# An antibody Fv against an XRE-family transcriptional regulator

How does a binder grip a surface that mixes positive charges, negative charges and exposed nonpolar side chains? Water already satisfies the charged groups, so covering them pays only if the binder supplies well-placed partners. This largely helical site on a bacterial XRE-family transcriptional regulator poses that problem.

Target: MKKQVEMCLGDQIRSERYRKNLSQLSLSQQCGLHRSYIGLIERGEKNITVINCMKVANALGISLSELIARVESSLISRDCLAEVS

Starting Fv: VH: DVQLQESGPSLVKPSQTLSLTCSVTGDSITNFKLSWIRKFPGNRLEYMGFVDSNGILFYNPSLKSRISITRDTSKNQYYLDLNSVTTEDTATYYCANSRGAYWGQGTLVTVSA VL: DIVLTQSPATLSVTPGNSVSLSCRASQSIDKDLHWYQQKSHESPRLLIKYASRRLSGIPSRFSGSGSGTDFTLSINSVETEDFGMYFCQQDGSPPPTFGGGTKLEIK

Computed backbone of the complex, before any changes:
Amino acid sequence: MKKQVEMCLGDQIRSERYRKNLSQLSLSQQCGLHRSYIGLIERGEKNITVINCMKVANALGISLSELIARVESSLISRDCLAEVS
Amino acid sequence: DVQLQESGPSLVKPSQTLSLTCSVTGDSITNFKLSWIRKFPGNRLEYMGFVDSNGILFYNPSLKSRISITRDTSKNQYYLDLNSVTTEDTATYYCANSRGAYWGQGTLVTVSA
Amino acid sequence: DIVLTQSPATLSVTPGNSVSLSCRASQSIDKDLHWYQQKSHESPRLLIKYASRRLSGIPSRFSGSGSGTDFTLSINSVETEDFGMYFCQQDGSPPPTFGGGTKLEIK
């Protein structure tokens, strides 16, 4: 459960960043978080706080509730789990 | 297990639209993020775009709005349309899940008069 | 676009020996570098994700290292089934891009 959520959240953040054509550096600057934190989040290596998740969502121009809804809808995807050994 | 398979015409004339289908078995595509990738003669790979489980789209700017990726959840299929093709679009086309663990077998499409 | 430069273009090796394949990025991509193998008449096969994370089912003789701009795929004691093309791919900066490949062939 924890690993799935972190992986799926990272995936959704990366998808929206791609739609906005943003680098990880640009996103980090817009949300006031270090670029290495953005990298950790997107790779599923960090259990982000609610406040920091809100900062990321706001920088991407979406509400936290919309981001979380996307994560929840994707949690049953085998795609989120396929790459970890 | 998840399996992907590309299908469509092997020959397309210049200026026409290249249309391909990616059929998915073993999972519902409502839970899936799907990428299209092509391999040109000479082993150069190009990432074309994705559609994620929530319908978010990304297209490689190099394809300049010629590309369209869609899906039909009732048929469990994804579709690739590439408009106004030229001989430079001759390639083997693959669909793959975005994390790269599942790839179709690839389909060669030749663009020739 | 981020350019990935793979070297060497061709690497000839006798089975049992070890090799290293290089991928160099034109700008930092942190750890968002992935390695694929593609044999003749087959689809690409993902070996390593995020520079160093081997996928399930990939033999332990494959390993990856690096971050930033310089990345290495190492194959310890090459086996006959390892010959083919190897590509690196980045997805840290849009659009995702691939390297030109390294052909691993029997000496």

Every structure and outcome here is a computer's judgement of a modelled interface, not a measurement. Numbering runs sequentially along each chain. Binder residues are marked heavy or light, and unmarked residues belong to the target. Each round changes the incumbent, the best design so far.

## Around Arg14 and Tyr18

Round 1. Are heavy K33R and light D91A an improvement or a regression?

Prediction: Neither; they perform on par, and the incumbent stays. In CDR-H1, arginine keeps lysine's bonds to Asp11 and Ser15 and adds a backbone hydrogen bond to Asp79. In CDR-L3, alanine gives up the salt bridge to Arg14 but still bonds to Arg14 and Tyr18 through its backbone. That bridge seems dispensable in this pairing.

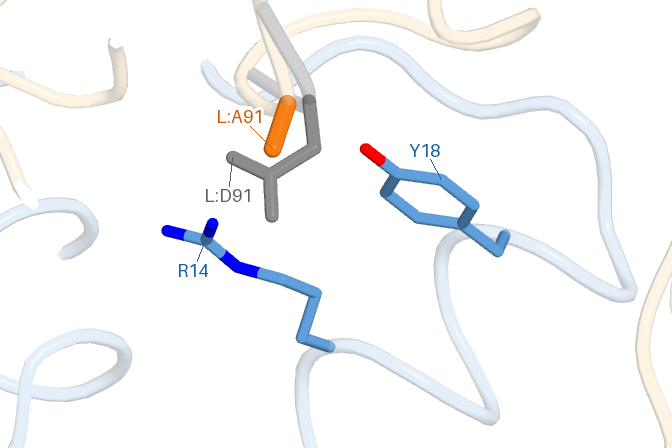
Light D91A beside Arg14 and Tyr18, with the old side chain gray, the new one orange and target residues blue. Dashes in these pictures mark polar contacts in a single prediction; the discussion ignores those that don't recur across predictions.

Round 2. Would you expect heavy F50E and F58L to loosen the binder's hold?

Prediction: Yes, it loosens, and both are dropped. These CDR-H2 phenylalanines lie against Tyr18, and heavy Phe50 also meets Ser15. Leucine still reaches Tyr18, but glutamate finds no lasting partner. Trading aromatic cover for an unpaired charge is a plausible cost.

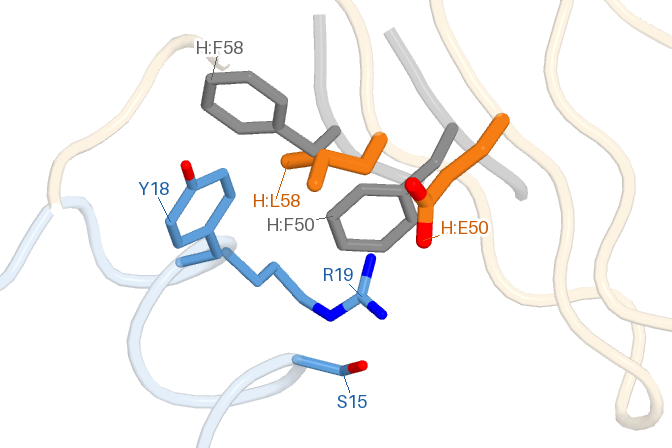
Heavy F50E and F58L near Ser15, Tyr18 and Arg19.

Round 3. Should light K31G and D32G destabilise the complex?

Prediction: No, stability likely stays the same, as does the incumbent. CDR-L1 loses most of its contact with Arg43, along with light Asp32's bonds to Arg14 and Gln24. New heavy-chain contacts with Arg78 may compensate.

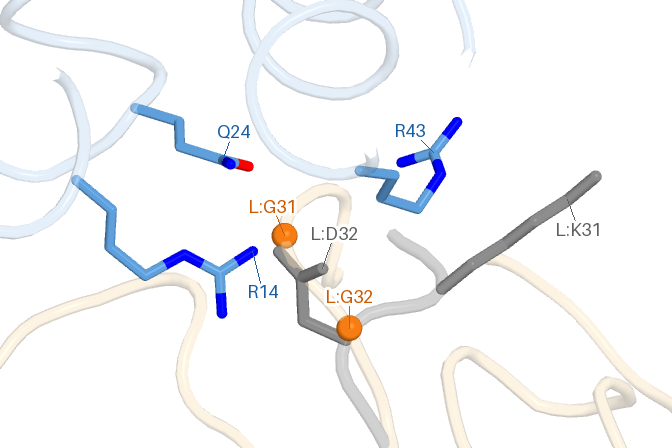
Light K31G and D32G near Arg14, Gln24 and Arg43.

Round 4. Do heavy N54T, light D91Y and light P94K improve on the incumbent or fall behind it?

Prediction: They fall far behind and are discarded. Heavy Asn54 had bonded to Gln12 and Ser73, light Asp91 had paired with Arg14, and light Pro94 had nestled against Tyr18, Asn21 and Leu22. The variant cannot be placed reliably on the target, so crowding by the larger CDR-L3 side chains is only a guess.

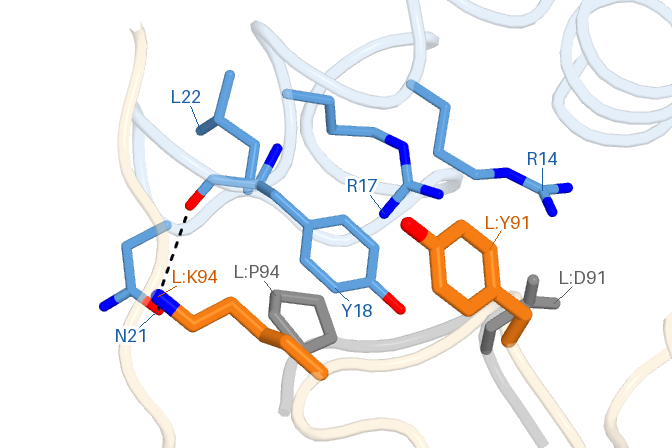
Light D91Y and P94K with Arg14, Arg17, Tyr18, Asn21 and Leu22.

## The acidic residues and the surrounding loops

Round 5. Would heavy K33T and R99W weaken the grip?

Prediction: No, the hold is unchanged, and the incumbent remains. Both salt bridges to Asp11 disappear, as does the one from CDR-H3 to Glu83, and tryptophan only grazes the target. Threonine instead hydrogen-bonds to Asp79, which suggests that a small hydroxyl is a workable alternative to charge here.

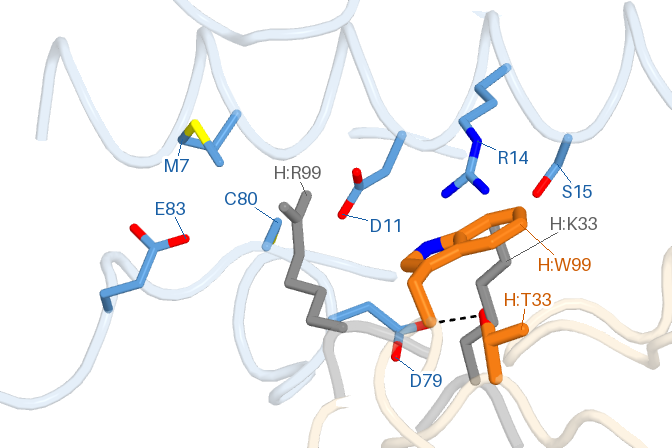
Heavy K33T and R99W near Asp11, Ser15, Asp79 and Glu83.

Round 6. Would you expect light D30T and R53H to unsettle the complex?

Prediction: No, it is likely just as stable, and neither is adopted. Threonine replaces a salt bridge to Arg43 with a hydrogen bond. In CDR-L2, histidine gives up arginine's bonds to Glu45 and the Arg43 backbone and rests against Val84. These charge pairs appear replaceable.

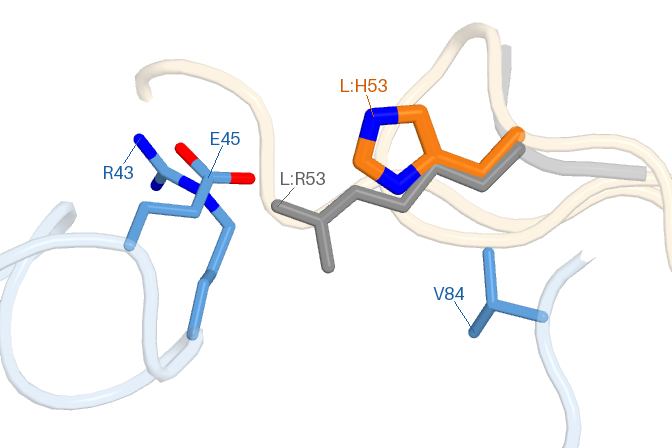
Light R53H with Arg43, Glu45 and Val84.

Round 7. Are heavy K33H and I56Y a step forward or back?

Prediction: A step back, so the incumbent stands. Histidine loses the bonds to Asp11 and Ser15 and only brushes Asp79. In CDR-H2, tyrosine keeps isoleucine's contacts with Arg19 and Arg70 and hydrogen-bonds to the latter, but leaves Ser15. Either ring may fit poorly, and this round cannot say which.

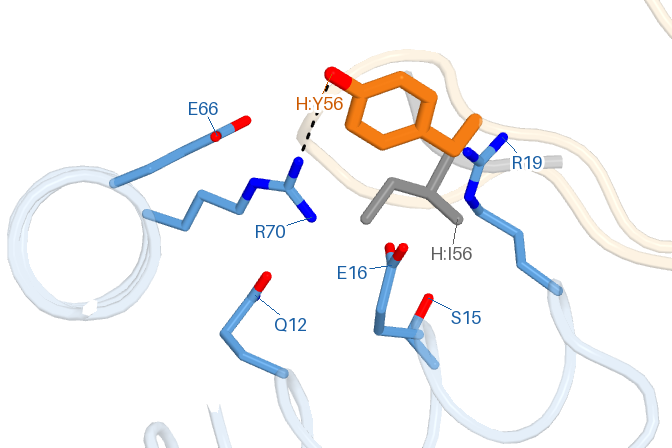
Heavy I56Y near Ser15, Arg19 and Arg70.

Round 8. Would heavy L57A, heavy F58Y and light G92A loosen the hold?

Prediction: No, it is much the same, and none is kept. Heavy 57 skims Arg19 either way, tyrosine covers Tyr18 as phenylalanine did, and light 92 keeps its backbone bond to Arg17. Preserving these contacts probably preserves the fit.

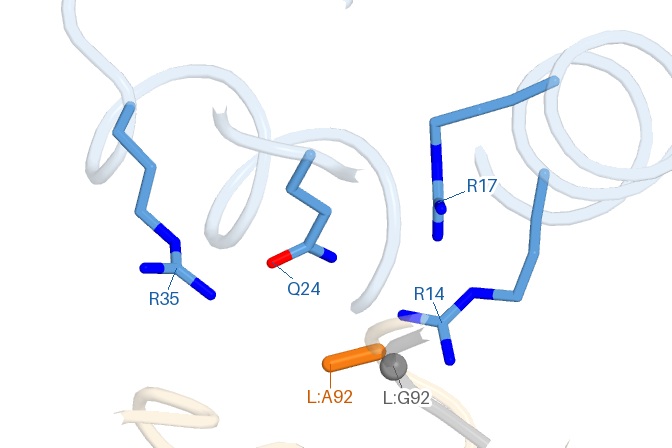
Light G92A near Arg14, Arg17, Gln24 and Arg35.

Round 9. Do heavy K33G, heavy N97D and light S56N destabilise the complex?

Prediction: No, stability likely holds level, and the incumbent stays. Glycine abandons Asp11 and Ser15, offering only a backbone bond to Asp79, while heavy 97 in CDR-H3 loses its hydrogen bond to Asp79. Light 56, once just within reach of Ser85, now engages Glu83, perhaps offsetting the losses.

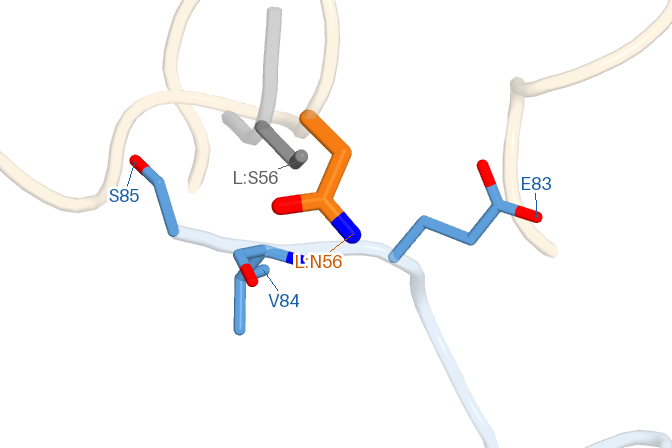
Light S56N beside Glu83, Val84 and Ser85.

Round 10. Are heavy G26R and S53F an improvement or a regression?

Prediction: Neither, and they are set aside. In CDR-H1, arginine loses glycine's backbone bond to Arg78, though heavy Asn31 and Phe32 take up contact there. In CDR-H2, phenylalanine lies against Ser74 and Ser77, where serine made only glancing contact. The gains and losses may cancel.

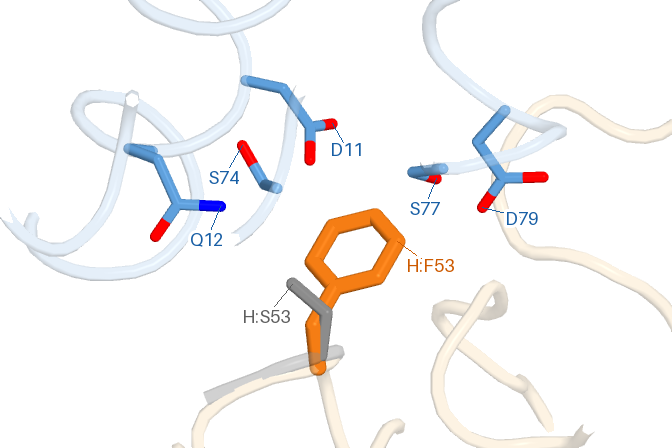
Heavy S53F near Ser74, Ser77 and Asp79.

## The faces at Ser15, Asp79 and Gln24

Round 11. Would you expect heavy S53T, heavy I56V and light K31L to loosen the hold?

Prediction: No, they tighten it, and this becomes the incumbent. Threonine lightly meets Gln12, Ser74 and Ser77. Valine keeps Ser15 and Arg19 but releases Arg70. Leucine lies along Arg43 as lysine did, without bringing positive charge near it. That relief could help, as could new heavy-chain contacts with Arg78, but no change is tested alone.

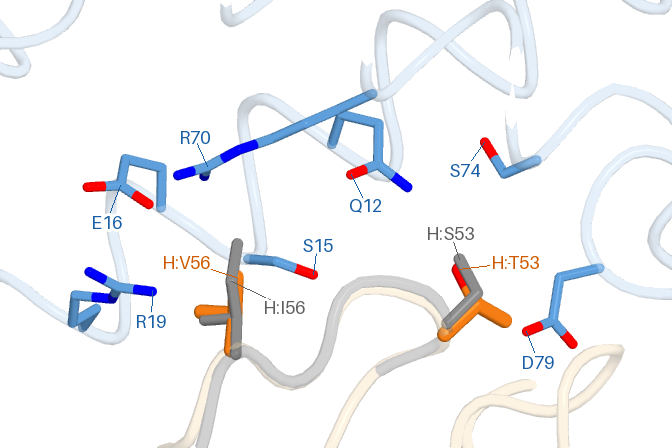
Heavy S53T and I56V near Ser15, Arg19, Arg70 and Ser74.

Round 12. Should heavy K33S and R99K destabilise the complex?

Prediction: No, it is likely stabilised, and both carry forward. Serine leaves Asp11 and Ser15 and adds a side-chain hydrogen bond to Asp79. Lysine keeps arginine's salt bridge to Asp11 and its contacts with Asp79, but leaves Glu83. Sharing out the two aspartates may suit this site better than gathering positive charges at one.

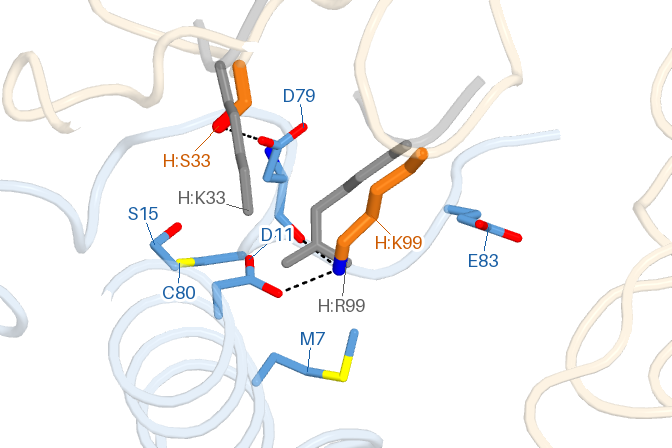
Heavy K33S and R99K near Asp11, Ser15 and Asp79.

Round 13. Do light D32E and G92S advance the design or set it back?

Prediction: They advance it, giving a new incumbent. In the preceding design, light Asp32 bonds to Arg14 and Gln24. Glutamate, one carbon longer, bridges both Arg14 and Arg43 while resting against Gln24. Serine keeps glycine's backbone bonds to Arg17 and Gln24 and adds a side-chain bond to Gln24. The pair seems to complete a polar network.

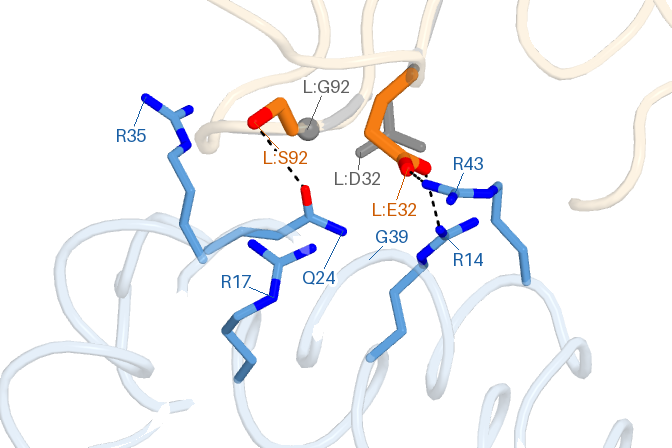
Light D32E and G92S with Arg14, Arg17, Gln24 and Arg43.

## CDR-H2, CDR-L3 and their neighbours

Round 14. Would heavy D52L and light L55F slacken the grip?

Prediction: Yes, it slackens, and both are dropped. Leucine touches Ser15 but cannot hydrogen-bond to it as aspartate did, and neighbouring CDR-H2 contacts fall away. In CDR-L2, phenylalanine meets Glu83 more fully than leucine did, apparently without making up for the lost polar contact.

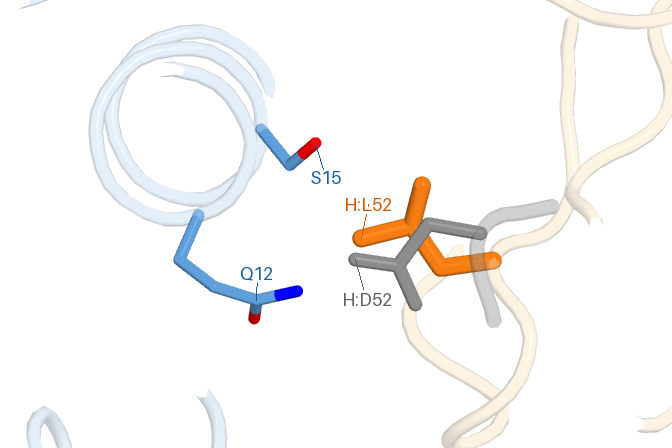
Heavy D52L beside Gln12 and Ser15.

Round 15. Would you expect heavy S33K, light S92L and light P94I to destabilise the complex?

Prediction: Yes, likely by a wide margin, so the incumbent stays. Lysine returns to Asp11 and Ser15, giving up the side-chain bond to Asp79. Leucine touches Gln24 but loses the hydrogen bonds to it. Isoleucine keeps proline's partners, so contacts alone hardly explain so large a fall. Proline's rigidity may matter.

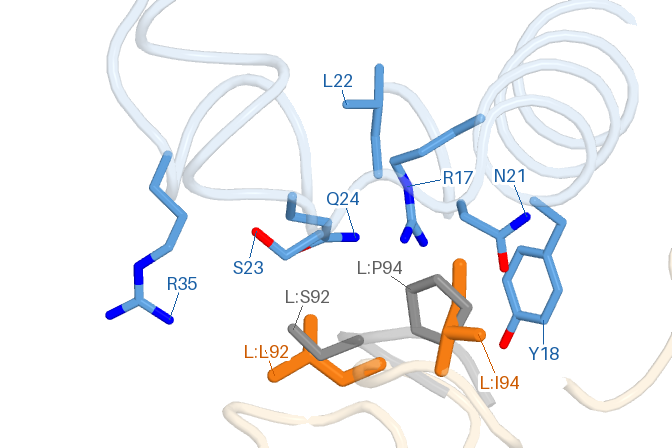
Light S92L and P94I near Tyr18, Asn21, Leu22 and Gln24.

Round 16. Are heavy N31W, D52H and T53N better or worse than the incumbent?

Prediction: Neither, and it keeps its place. Tryptophan trades a backbone bond with Arg78 for contacts with Ile76 and Ser77. Histidine hydrogen-bonds to Asp11 instead of Ser15, which heavy Asn54 takes over. Asparagine at heavy 53 bonds to Ser77 and Asp79 instead of Ser74. This face seems to accept another polar arrangement.

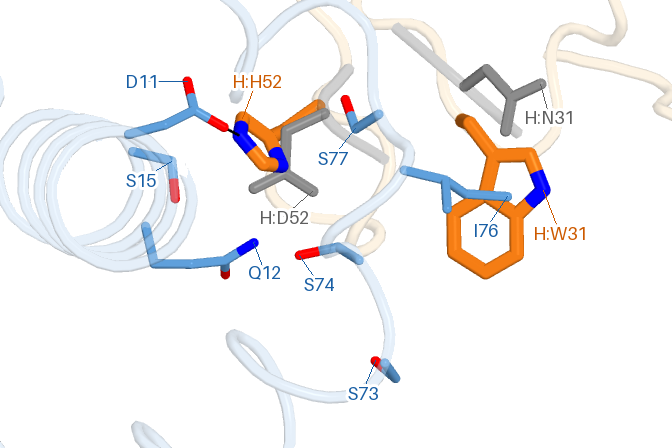
Heavy N31W and D52H near Asp11, Ser15, Ile76 and Ser77.

Round 17. Do heavy S33D, light I29V and light S93V loosen the hold?

Prediction: Yes, they do, and none is retained. Aspartate replaces hydrogen bonds to Asp79 with a like charge beside it, and several heavy-chain contacts with Arg78 vanish. Light 29 loses only a faint touch on Arg35, and light 93 still meets Ser23, so repulsion is the likeliest explanation.

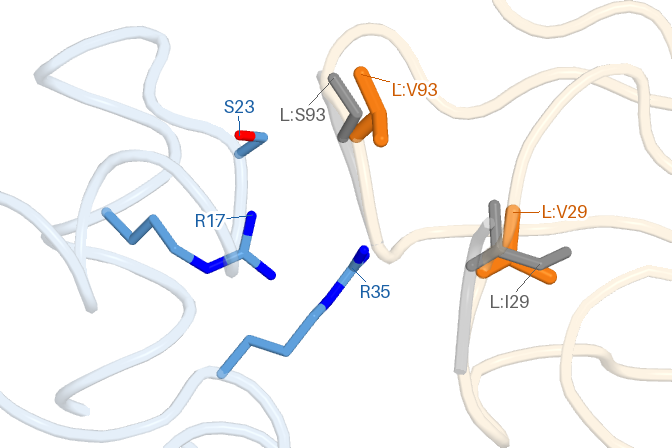
Light I29V and S93V near Arg17, Ser23 and Arg35.

Round 18. Should light S92Y and P94W unsettle the complex?

Prediction: Yes, it is likely much less stable, and both are rejected. Tyrosine still bonds to Arg17 and Gln24, but tryptophan keeps only Tyr18, losing Asn21 and Leu22. Heavy Phe50 and Asp52 also leave Ser15, suggesting that bulk in CDR-L3 shifts the whole Fv.

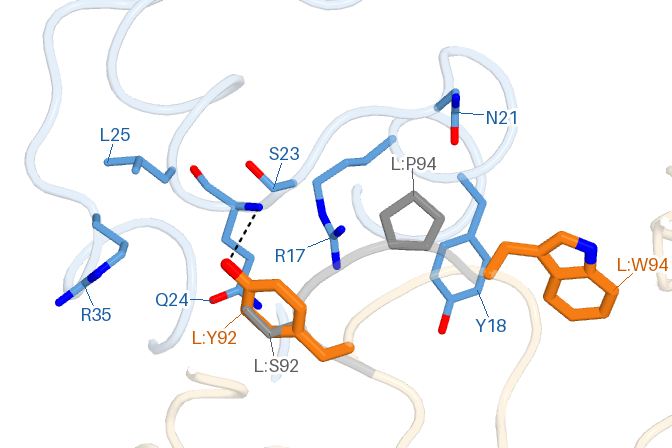
Light S92Y and P94W near Tyr18, Asn21, Ser23 and Gln24.

## The whole interface

The best design comes from round 13. It carries heavy K33S, S53T, I56V and R99K with light K31L, D32E and G92S. It is predicted to bind far better than the start, through a confidently modelled interface.

Final Fv: VH: DVQLQESGPSLVKPSQTLSLTCSVTGDSITNFSLSWIRKFPGNRLEYMGFVDTNGVLFYNPSLKSRISITRDTSKNQYYLDLNSVTTEDTATYYCANSKGAYWGQGTLVTVSA VL: DIVLTQSPATLSVTPGNSVSLSCRASQSIDLELHWYQQKSHESPRLLIKYASRRLSGIPSRFSGSGSGTDFTLSINSVETEDFGMYFCQQDSSPPPTFGGGTKLEIK

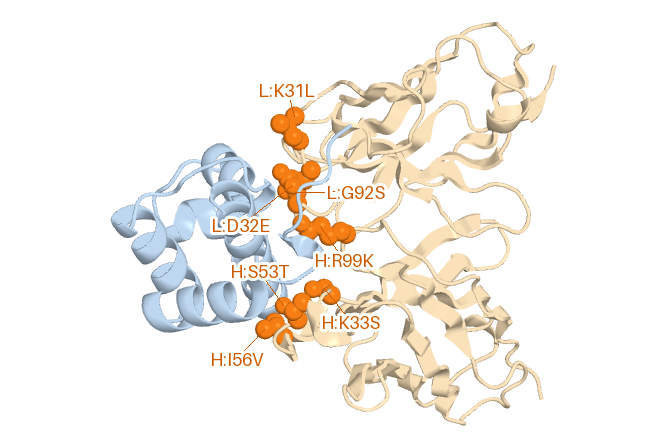
The final complex, with the target pale blue, the binder pale orange and side chains that differ from the start as orange spheres.

What does this target want? Since changes always came in groups, each preference is an inference. The predictions favor nonpolar cover for Tyr18, from aromatics at heavy 50 and 58 and prolines at light 94 and 96. Around Ser15 they favor a hydrogen-bonding side chain at heavy 52 and a compact nonpolar one at heavy 56.

For the charged patches, they favor serine at heavy 33 for Asp79, lysine at heavy 99 for Asp11, and glutamate at light 32 for Arg14 and Arg43. Leucine at light 31 lies along Arg43, and serine at light 92 serves Gln24. Several salt bridges can go at little predicted cost, so charge pairing alone is a poor guide.

The predictions disfavor an acid at heavy 33 or 50 and a nonpolar side chain at heavy 52. Above all, they disfavor replacing light Pro94 while adding bulk at light 91 or 92, a combination present in every large predicted loss.